The target was a GreA/GreB transcription elongation factor C-terminal domain-containing protein from Flavobacteriales.

Target sequence: MKNLKPIILLSEYQELRDLIKRNPNESKQLSEELDRAIVIKEEELNKKIIRVGSEVEFEVVKTKTKMKIQLVLPEESNLKAQKVSIFAPLGTALIGFSENDEVEWDMPGGKMLLKILKVSNEHLEI

Starting minibinder: SPLEEYKRLFLEPWEEYLELKRKAEREGSSEEYRKRLEALKDKLEILMRKIERAQEEEEEEEEQ

A model of the two together, with the target as the first chain:
């Protein structure tokens, strides 16, 4: 069960809401996450918060399996290149969380904890 | 590397598993959903074992 709220930059929150409005059938889970989000201003932005474009390394806590993905807009999705859409379950569960956060995920064998190991935002303009 | 390739192969079936599970929760389960979920679970378990083995091999090589 998620007990943390995602943290989203105001300008990006507005952009995501516009995207959801244009894609209502594919964005229901993302809309629900944004409904519970804490919206912040740019001066409050931590460099380790997962945003659109973030590169994220995470670990399945039980097995120590490490995975790396990039969170992208839906039109940029390419799972073979490890680019995961914000509309996809993996992307929706990660957006707005930070390094060292743990999130629950469905895995073979039941729900498991994923620990966010590293968030790289250096390629993003802000 | 075999480890990184197995990790890349894991994402597609994992995303499909999660999406189908969400769809089954929204619309109710069916025999077809159940069969596909079991196939995806089996594939993911095989890939996870390959990842674990490849991780162990890389750790052993680093210790040498």
């Amino acid at each position: 069960m998620k007990n943390l709220k995602p943290i989203i930059l105001l300008s990006e929150y507005q952009e995501l809401r516009d995207l959801i409005k244009r894609n209502p059938n594919e964005s229901k889970q993302l809309s629900e996450e944004l409904d519970r989000a804490i919206v912040i201003k740019e001066e409050e932005l931590n460099k380790k918060i997962i945003r659109v474009g973030s590169e994220v390394e995470f670990e399945v806590v039980k097995t120590k399996t490490k995975m790396k993905i990039q969170l992208v807009l839906p039109e940029e999705s390419n799972l073979k290149a490890q680019k995961v859409s914000i509309f996809a379950p993996l992307g929706t569960a990660l957006i707005g969380f930070s390094e060292n956060d743990e999130v629950e995920w469905d895995m073979p064998g039941g729900k498991m904890l994923l620990k966010i190991l590293k968030v790289s935002n250096e390629h993003l303009e802000i | 590397s075999p480890l990184e390739e197995y990790k890349r192969l894991f994402l597609e079936p994992w995303e499909e598993y999660l999406e189908l599970k969400r769809k089954a929760e929204r619309e109710g389960s069916s025999e077809e959903y159940r069969k596909r979920l079991e196939a995806l679970k089996d594939k993911l378990e095989i890939l996870m074992r390959k990842i674990e083995r490849a991780q162990e091999e890389e750790e052993e090589e680093e210790e040498q």

All structures and binding changes were computed predictions, not measurements.

The first mutant was Lys7→Phe/Arg8→Met/Ile51→Val. On binder helix 1, Lys7 hydrogen-bonded to the target's Lys66 backbone and Arg8 lay against its Gln82; on helix 2, Ile51 grazed target Thr65. Our model estimated that the edits diminished binding. No reliable pose emerged, possibly because phenylalanine could not supply lysine's hydrogen bond. The starting sequence remained the working design.

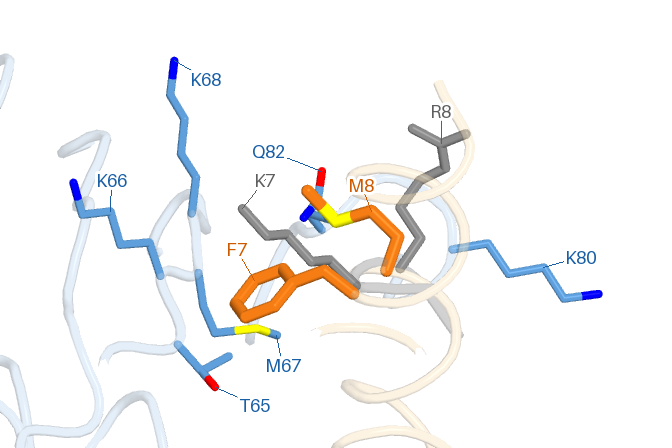
Lys7→Phe/Arg8→Met overlaid on the earlier pose near target Lys66 and Gln82, with old side chains gray, new ones orange and target residues blue. Each close-up shows one of several predicted models, with close polar atoms joined by dashes; the description keeps to bonds found in a majority of the models.

In Arg22→Phe/Glu52→Leu, Arg22 had hydrogen-bonded to target Gln29 and touched Pro89, while Glu52 had skimmed target Thr63 and Thr65. Relative to the working design, the predicted interaction was much stronger, and both edits were kept. Phe22 lay across target Lys28, Gln29 and Glu32, whose side-chain carbons plausibly suited a flat ring, and Leu52 met target Thr63. Binder Arg26 gained a salt bridge to target Glu32, and binder Gln55 gained hydrogen bonds to both threonines.

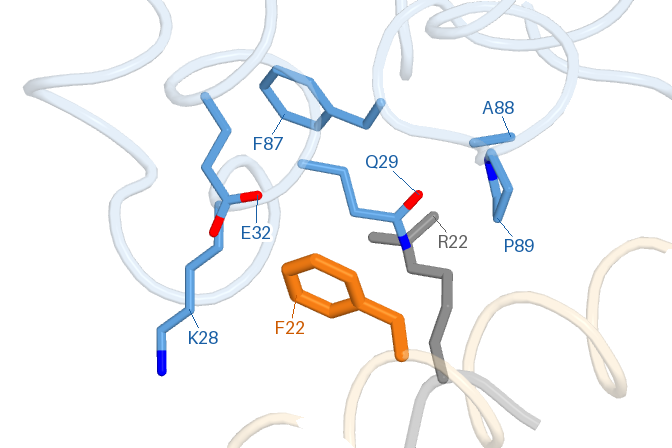
Arg22→Phe beside target Lys28, Gln29 and Glu32.

Trp14→Ala/Leu18→Gly changed the middle of helix 1. Trp14 had touched target Phe58, Leu90, Trp105 and Met107 and hydrogen-bonded to the Asp106 backbone; Leu18 had touched target Pro89, Trp105 and Asp106. With these edits in the binder, predicted affinity rose sharply, and both were carried forward. Ala14 still touched target Trp105, while Gly18 only brushed the surface. Binder Phe10, Leu11 and Tyr17 newly reached target Trp105, Leu79 and Met107, respectively, suggesting that less bulk let the helix seat better.

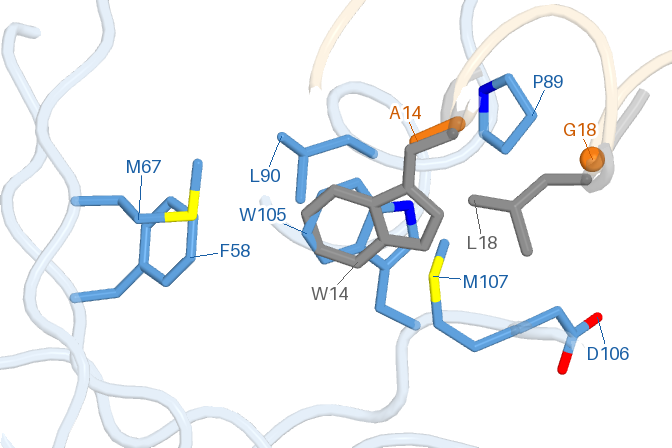
Trp14→Ala/Leu18→Gly near target Leu90, Trp105 and Met107.

Phe22→Arg/Ala39→Glu replaced the ring on target Lys28, Gln29 and Glu32, along with an alanine that had no steady contact. The mutant was expected to fall far short of the working design in binding. Arg22 touched target Gln29 and hydrogen-bonded to the Phe87 backbone, while Glu39 made no lasting contact. Binder Arg26 and Glu27 lost their salt bridges to target Glu32 and Lys28, perhaps because the ring had held that end in place.

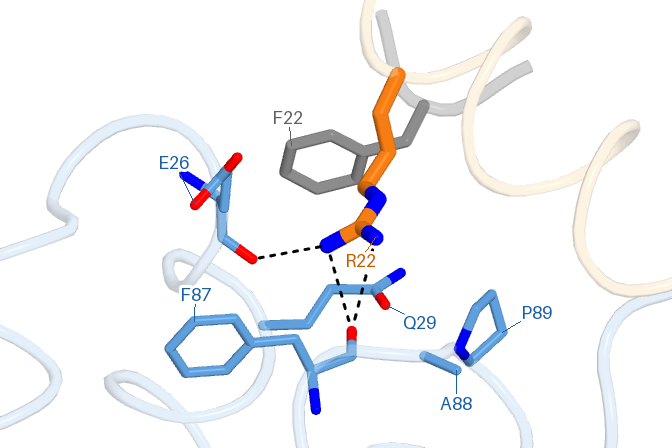
Phe22→Arg near target Gln29 and Phe87, with the old binder overlaid on the new pose.

Phe22→Thr/Arg26→Lys altered the same ring and the arginine paired with target Glu32. With these edits applied, modelled binding was greatly reduced. Thr22 hydrogen-bonded to target Gln29 but covered less surface. Lys26 formed no salt bridge and sat near target Lys28, so repulsion may have added to the loss.

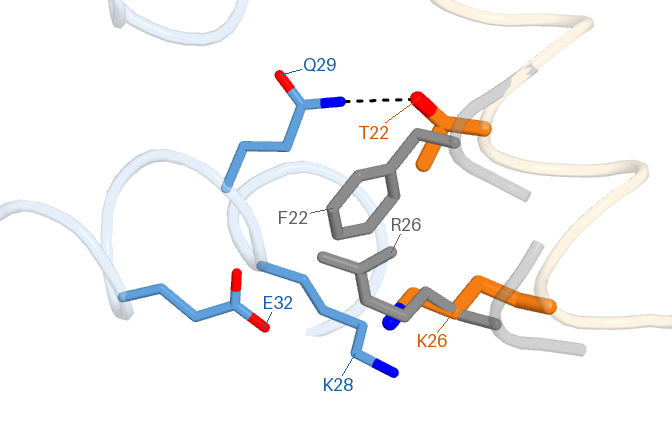
Phe22→Thr/Arg26→Lys beside target Lys28, Gln29 and Glu32.

In Glu12→Tyr/Ala14→Arg, the original residues had rested on target Leu79 and Trp105, respectively. With the pair introduced, computed affinity fell steeply. The complex had no dependable pose. A long, charged arginine probably fitted poorly into the hydrophobic site around position 14, though the tyrosine could also have contributed.

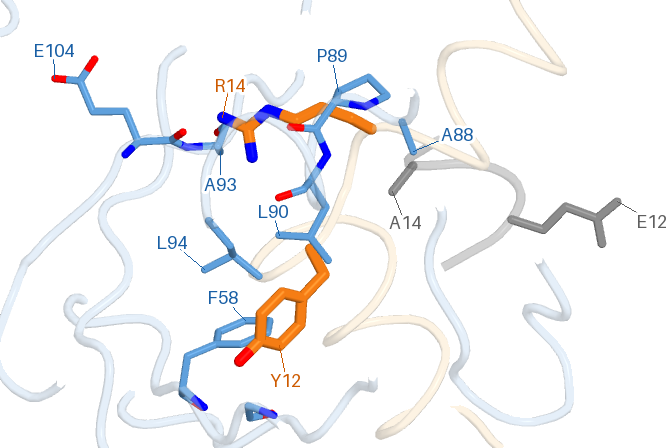
Glu12→Tyr/Ala14→Arg overlaid on the earlier pose near target Phe58, Leu90 and Trp105.

Next came Lys7→Asp/Tyr17→Met/Gln55→His. Lys7 had bonded to the target's Lys66 backbone and touched Met67, Tyr17 had covered target Met107 and Pro108, and Gln55 had hydrogen-bonded to target Thr63 and Thr65. The model estimated that binding dropped substantially. It could not place the binder with confidence, possibly because contacts on both helices were disturbed together.

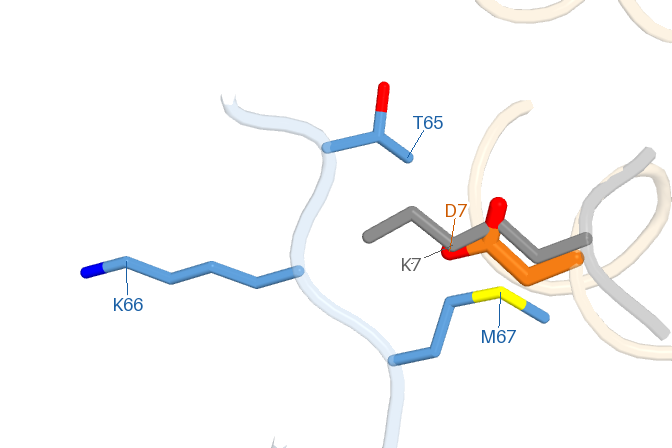
Lys7→Asp overlaid on the earlier pose near target Lys66 and Met67.

Phe22→Lys/Leu52→Ser exchanged the ring on the target's Lys28–Glu32 stretch and the leucine on its Thr63. Against the working design, the predicted interaction was far weaker. No trustworthy pose was found. Both edits removed nonpolar surface, and Lys22 may also have repelled target Lys28.

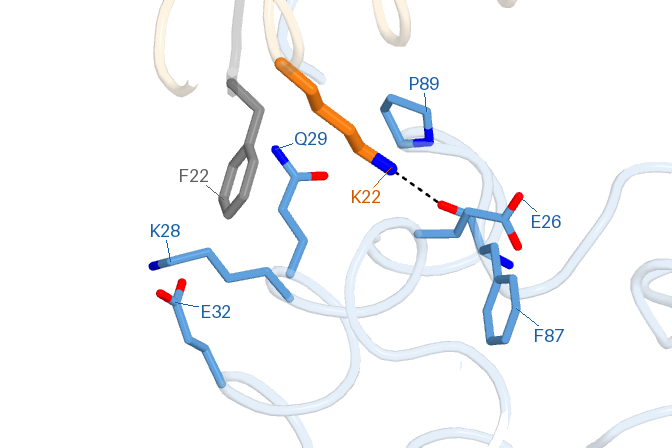
Phe22→Lys near target Lys28, Gln29 and Glu32.

In Arg8→His/Leu11→Glu/Glu15→Phe, Arg8 had touched target Gln82, Leu11 had sat among target Met67, Leu79 and Gln82, and Glu15 had met target Leu79 and Ala88. Once these edits were in, predicted affinity dropped heavily. The pose was uncertain. Burying a charge at position 11 was a plausible cause, but could not be separated from the other edits.

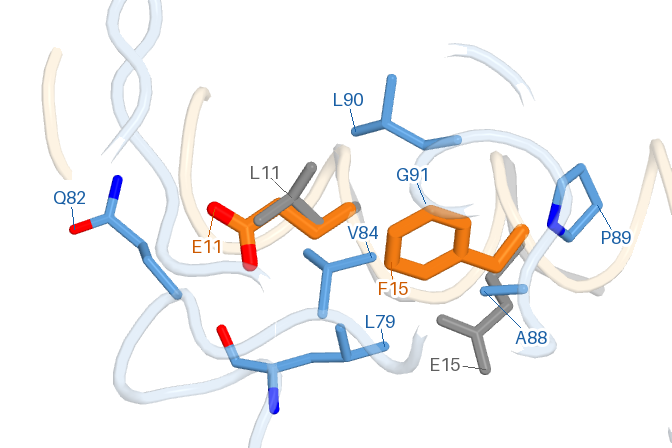
Leu11→Glu/Glu15→Phe overlaid on the earlier pose near target Leu79, Gln82 and Ala88.

Ile51→Leu/Leu52→Asp changed helix 2, where Ile51 had grazed target Thr65 and Leu52 had leaned on target Thr63. This mutant was expected to bind much less well than the working design. Leu51 reached target Thr65 and Asp52 hydrogen-bonded to both threonines, but binder Gln55 lost its own bonds to them. The exchange may not have repaid the cost of stripping water from aspartate.

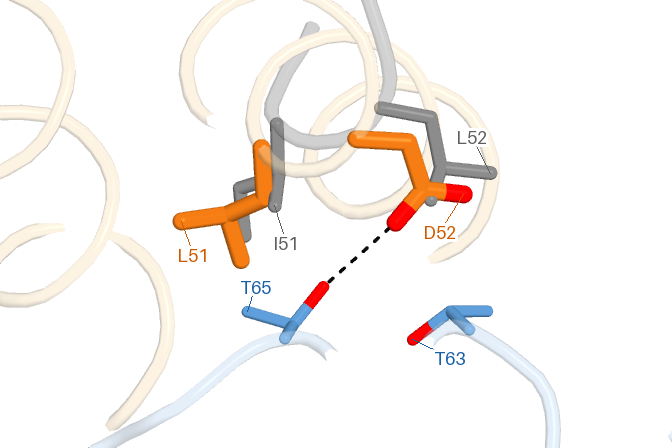
Ile51→Leu/Leu52→Asp beside target Thr63 and Thr65.

Lys7→Ser/Ala14→Ile replaced the lysine at target Lys66 and Met67 and the alanine on target Trp105. With both applied, binding was predicted to be severely reduced. No convincing pose resulted. Serine was probably too short for the backbone hydrogen bond, and branched isoleucine may have crowded position 14.

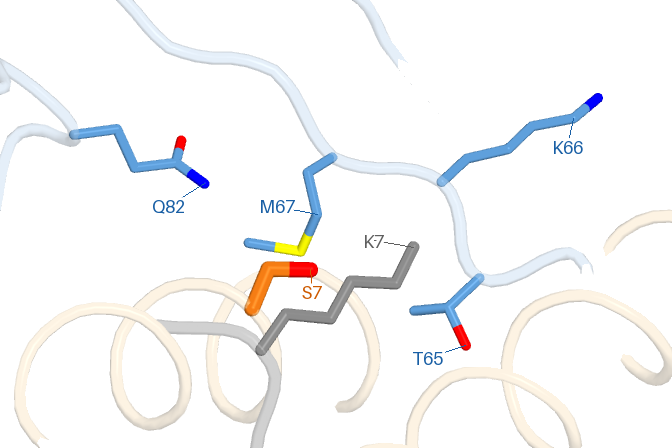
Lys7→Ser near target Lys66 and Met67.

In Leu11→Lys/Glu12→Leu/Leu44→Tyr, Leu11 had contacted target Met67, Leu79 and Gln82, Glu12 had shared that Leu79, and Leu44 on helix 2 had touched target Pro108. With the edits introduced, modelled affinity fell a long way. The binder's placement was unresolved. As with glutamate, a charge at position 11 may have been unsuited to its largely nonpolar surroundings.

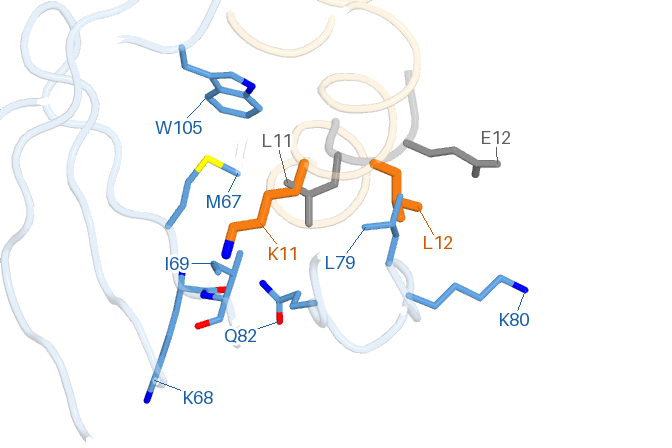
Leu11→Lys/Glu12→Leu overlaid on the earlier pose near target Met67, Leu79 and Gln82.

Leu11→Met/Glu19→Asp varied that leucine again, together with a glutamate lying on target Pro89. Our model estimated that binding was essentially unchanged, and the edits were not kept. Met11 touched target Leu79 and Trp105, while Asp19 stayed on target Pro89 and hydrogen-bonded to Gln29. Preserving each position's chemical character probably made the swaps tolerable.

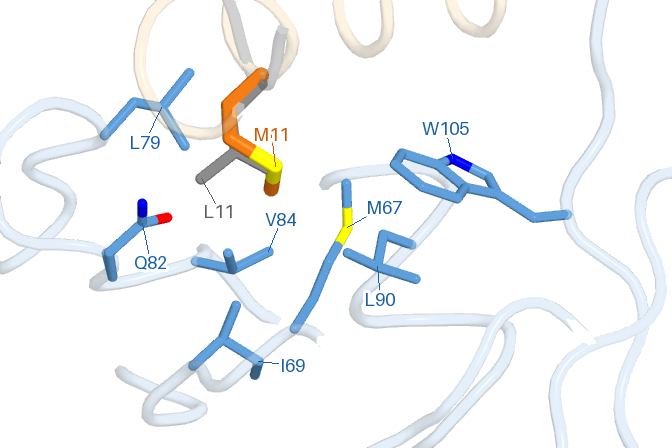
Leu11→Met near target Met67, Leu79 and Trp105.

In Tyr17→Phe/Phe22→Leu, Tyr17 had lain on target Met107 and Pro108, and Phe22 on target Lys28, Gln29 and Glu32. Compared with the working design, the computed interaction was much weaker. Phe17 kept the tyrosine's contacts, but Leu22 only skimmed target Gln29 and Pro89, and binder Arg26 lost its salt bridge. This suggested that position 22 needed a broad ring as well as hydrophobicity.

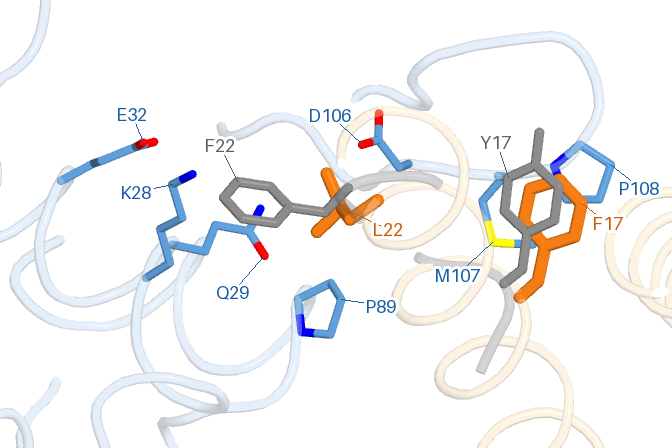
Tyr17→Phe/Phe22→Leu near target Gln29, Glu32, Met107 and Pro108.

In Gly18→Ala/Glu19→Arg/Asp42→Glu, Gly18 had brushed target Gln29 and Pro89, Glu19 had rested on that proline, and Asp42 had made no steady contact. With these edits in place, predicted affinity fell. Ala18 and Arg19 both touched target Pro89, Glu42 stayed uninvolved, and binder Leu11 lost target Leu79. The added methyl may have nudged the helix, but the contacts did not settle the cause.

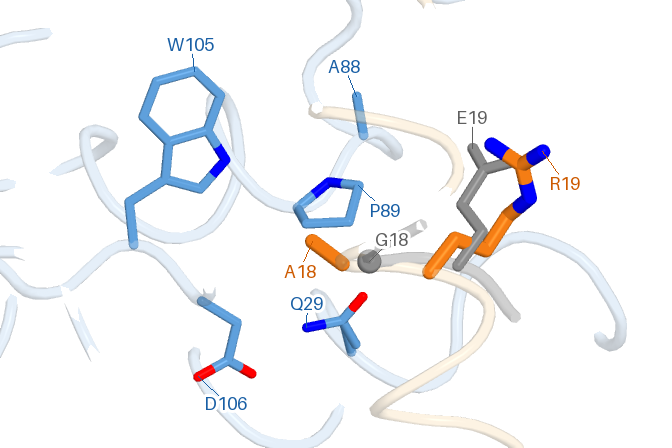
Gly18→Ala/Glu19→Arg near target Gln29 and Pro89.

Tyr17→Trp/Glu25→Arg/Ser30→Thr changed the ring on target Met107 and Pro108, plus a helix residue and a loop residue without steady contacts. The mutant was expected to surpass the working design in binding, and replaced it. Trp17 kept both contacts and extended to target Asp106, while Arg25 and Thr30 made no stable contact. The larger ring was the likeliest contributor, though it was not tested alone. Binder Glu27 lost its salt bridge to target Lys28, which now lay near the like charge of binder Arg26.

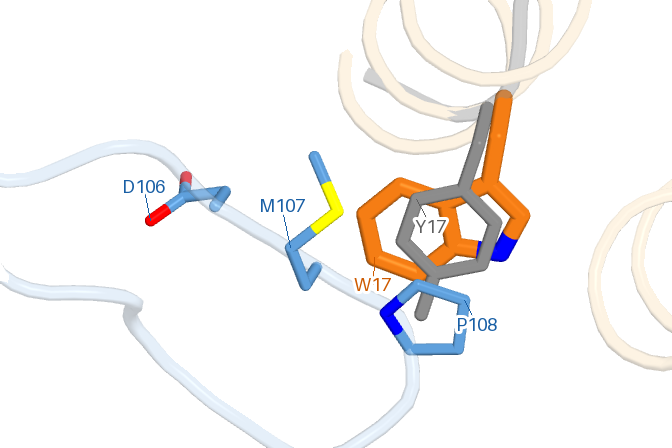
Tyr17→Trp beside target Asp106, Met107 and Pro108.

That mutant was the best overall, with a confidently modelled interface and much stronger predicted binding than the start. It carried Trp14→Ala/Tyr17→Trp/Leu18→Gly/Arg22→Phe/Glu25→Arg/Ser30→Thr/Glu52→Leu.

Final sequence: SPLEEYKRLFLEPAEEWGELKFKARREGSTEEYRKRLEALKDKLEILMRKILRAQEEEEEEEEQ

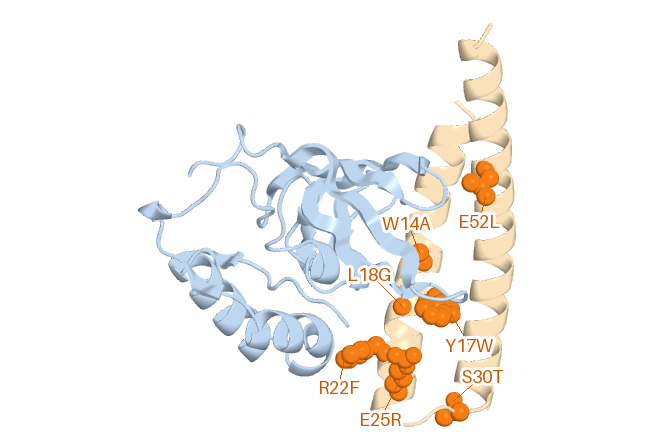
The final complex, with the target pale blue, the binder pale orange and side chains changed from the start as orange spheres.

Although edits were always tested in combination, the predictions favored a consistent arrangement. Helix 1 carried most of the interface, with small residues at binder positions 14 and 18 facing target Trp105 and Pro89. Aromatics flanked them: Phe10 on target Trp105 and Met107, Trp17 on target Asp106–Pro108, and Phe22 on target Lys28, Gln29 and Glu32. Binder position 11 suited leucine or methionine, while Lys7 and Arg26 supplied a backbone hydrogen bond and a salt bridge. On helix 2, the predictions favored Leu52 and hydrogen-bonding Gln55 at target Thr63 and Thr65. They argued against bulk at binder positions 14 and 18, charge at 11, a non-aromatic residue at 22, a small polar or acidic one at 52, and replacing Lys7.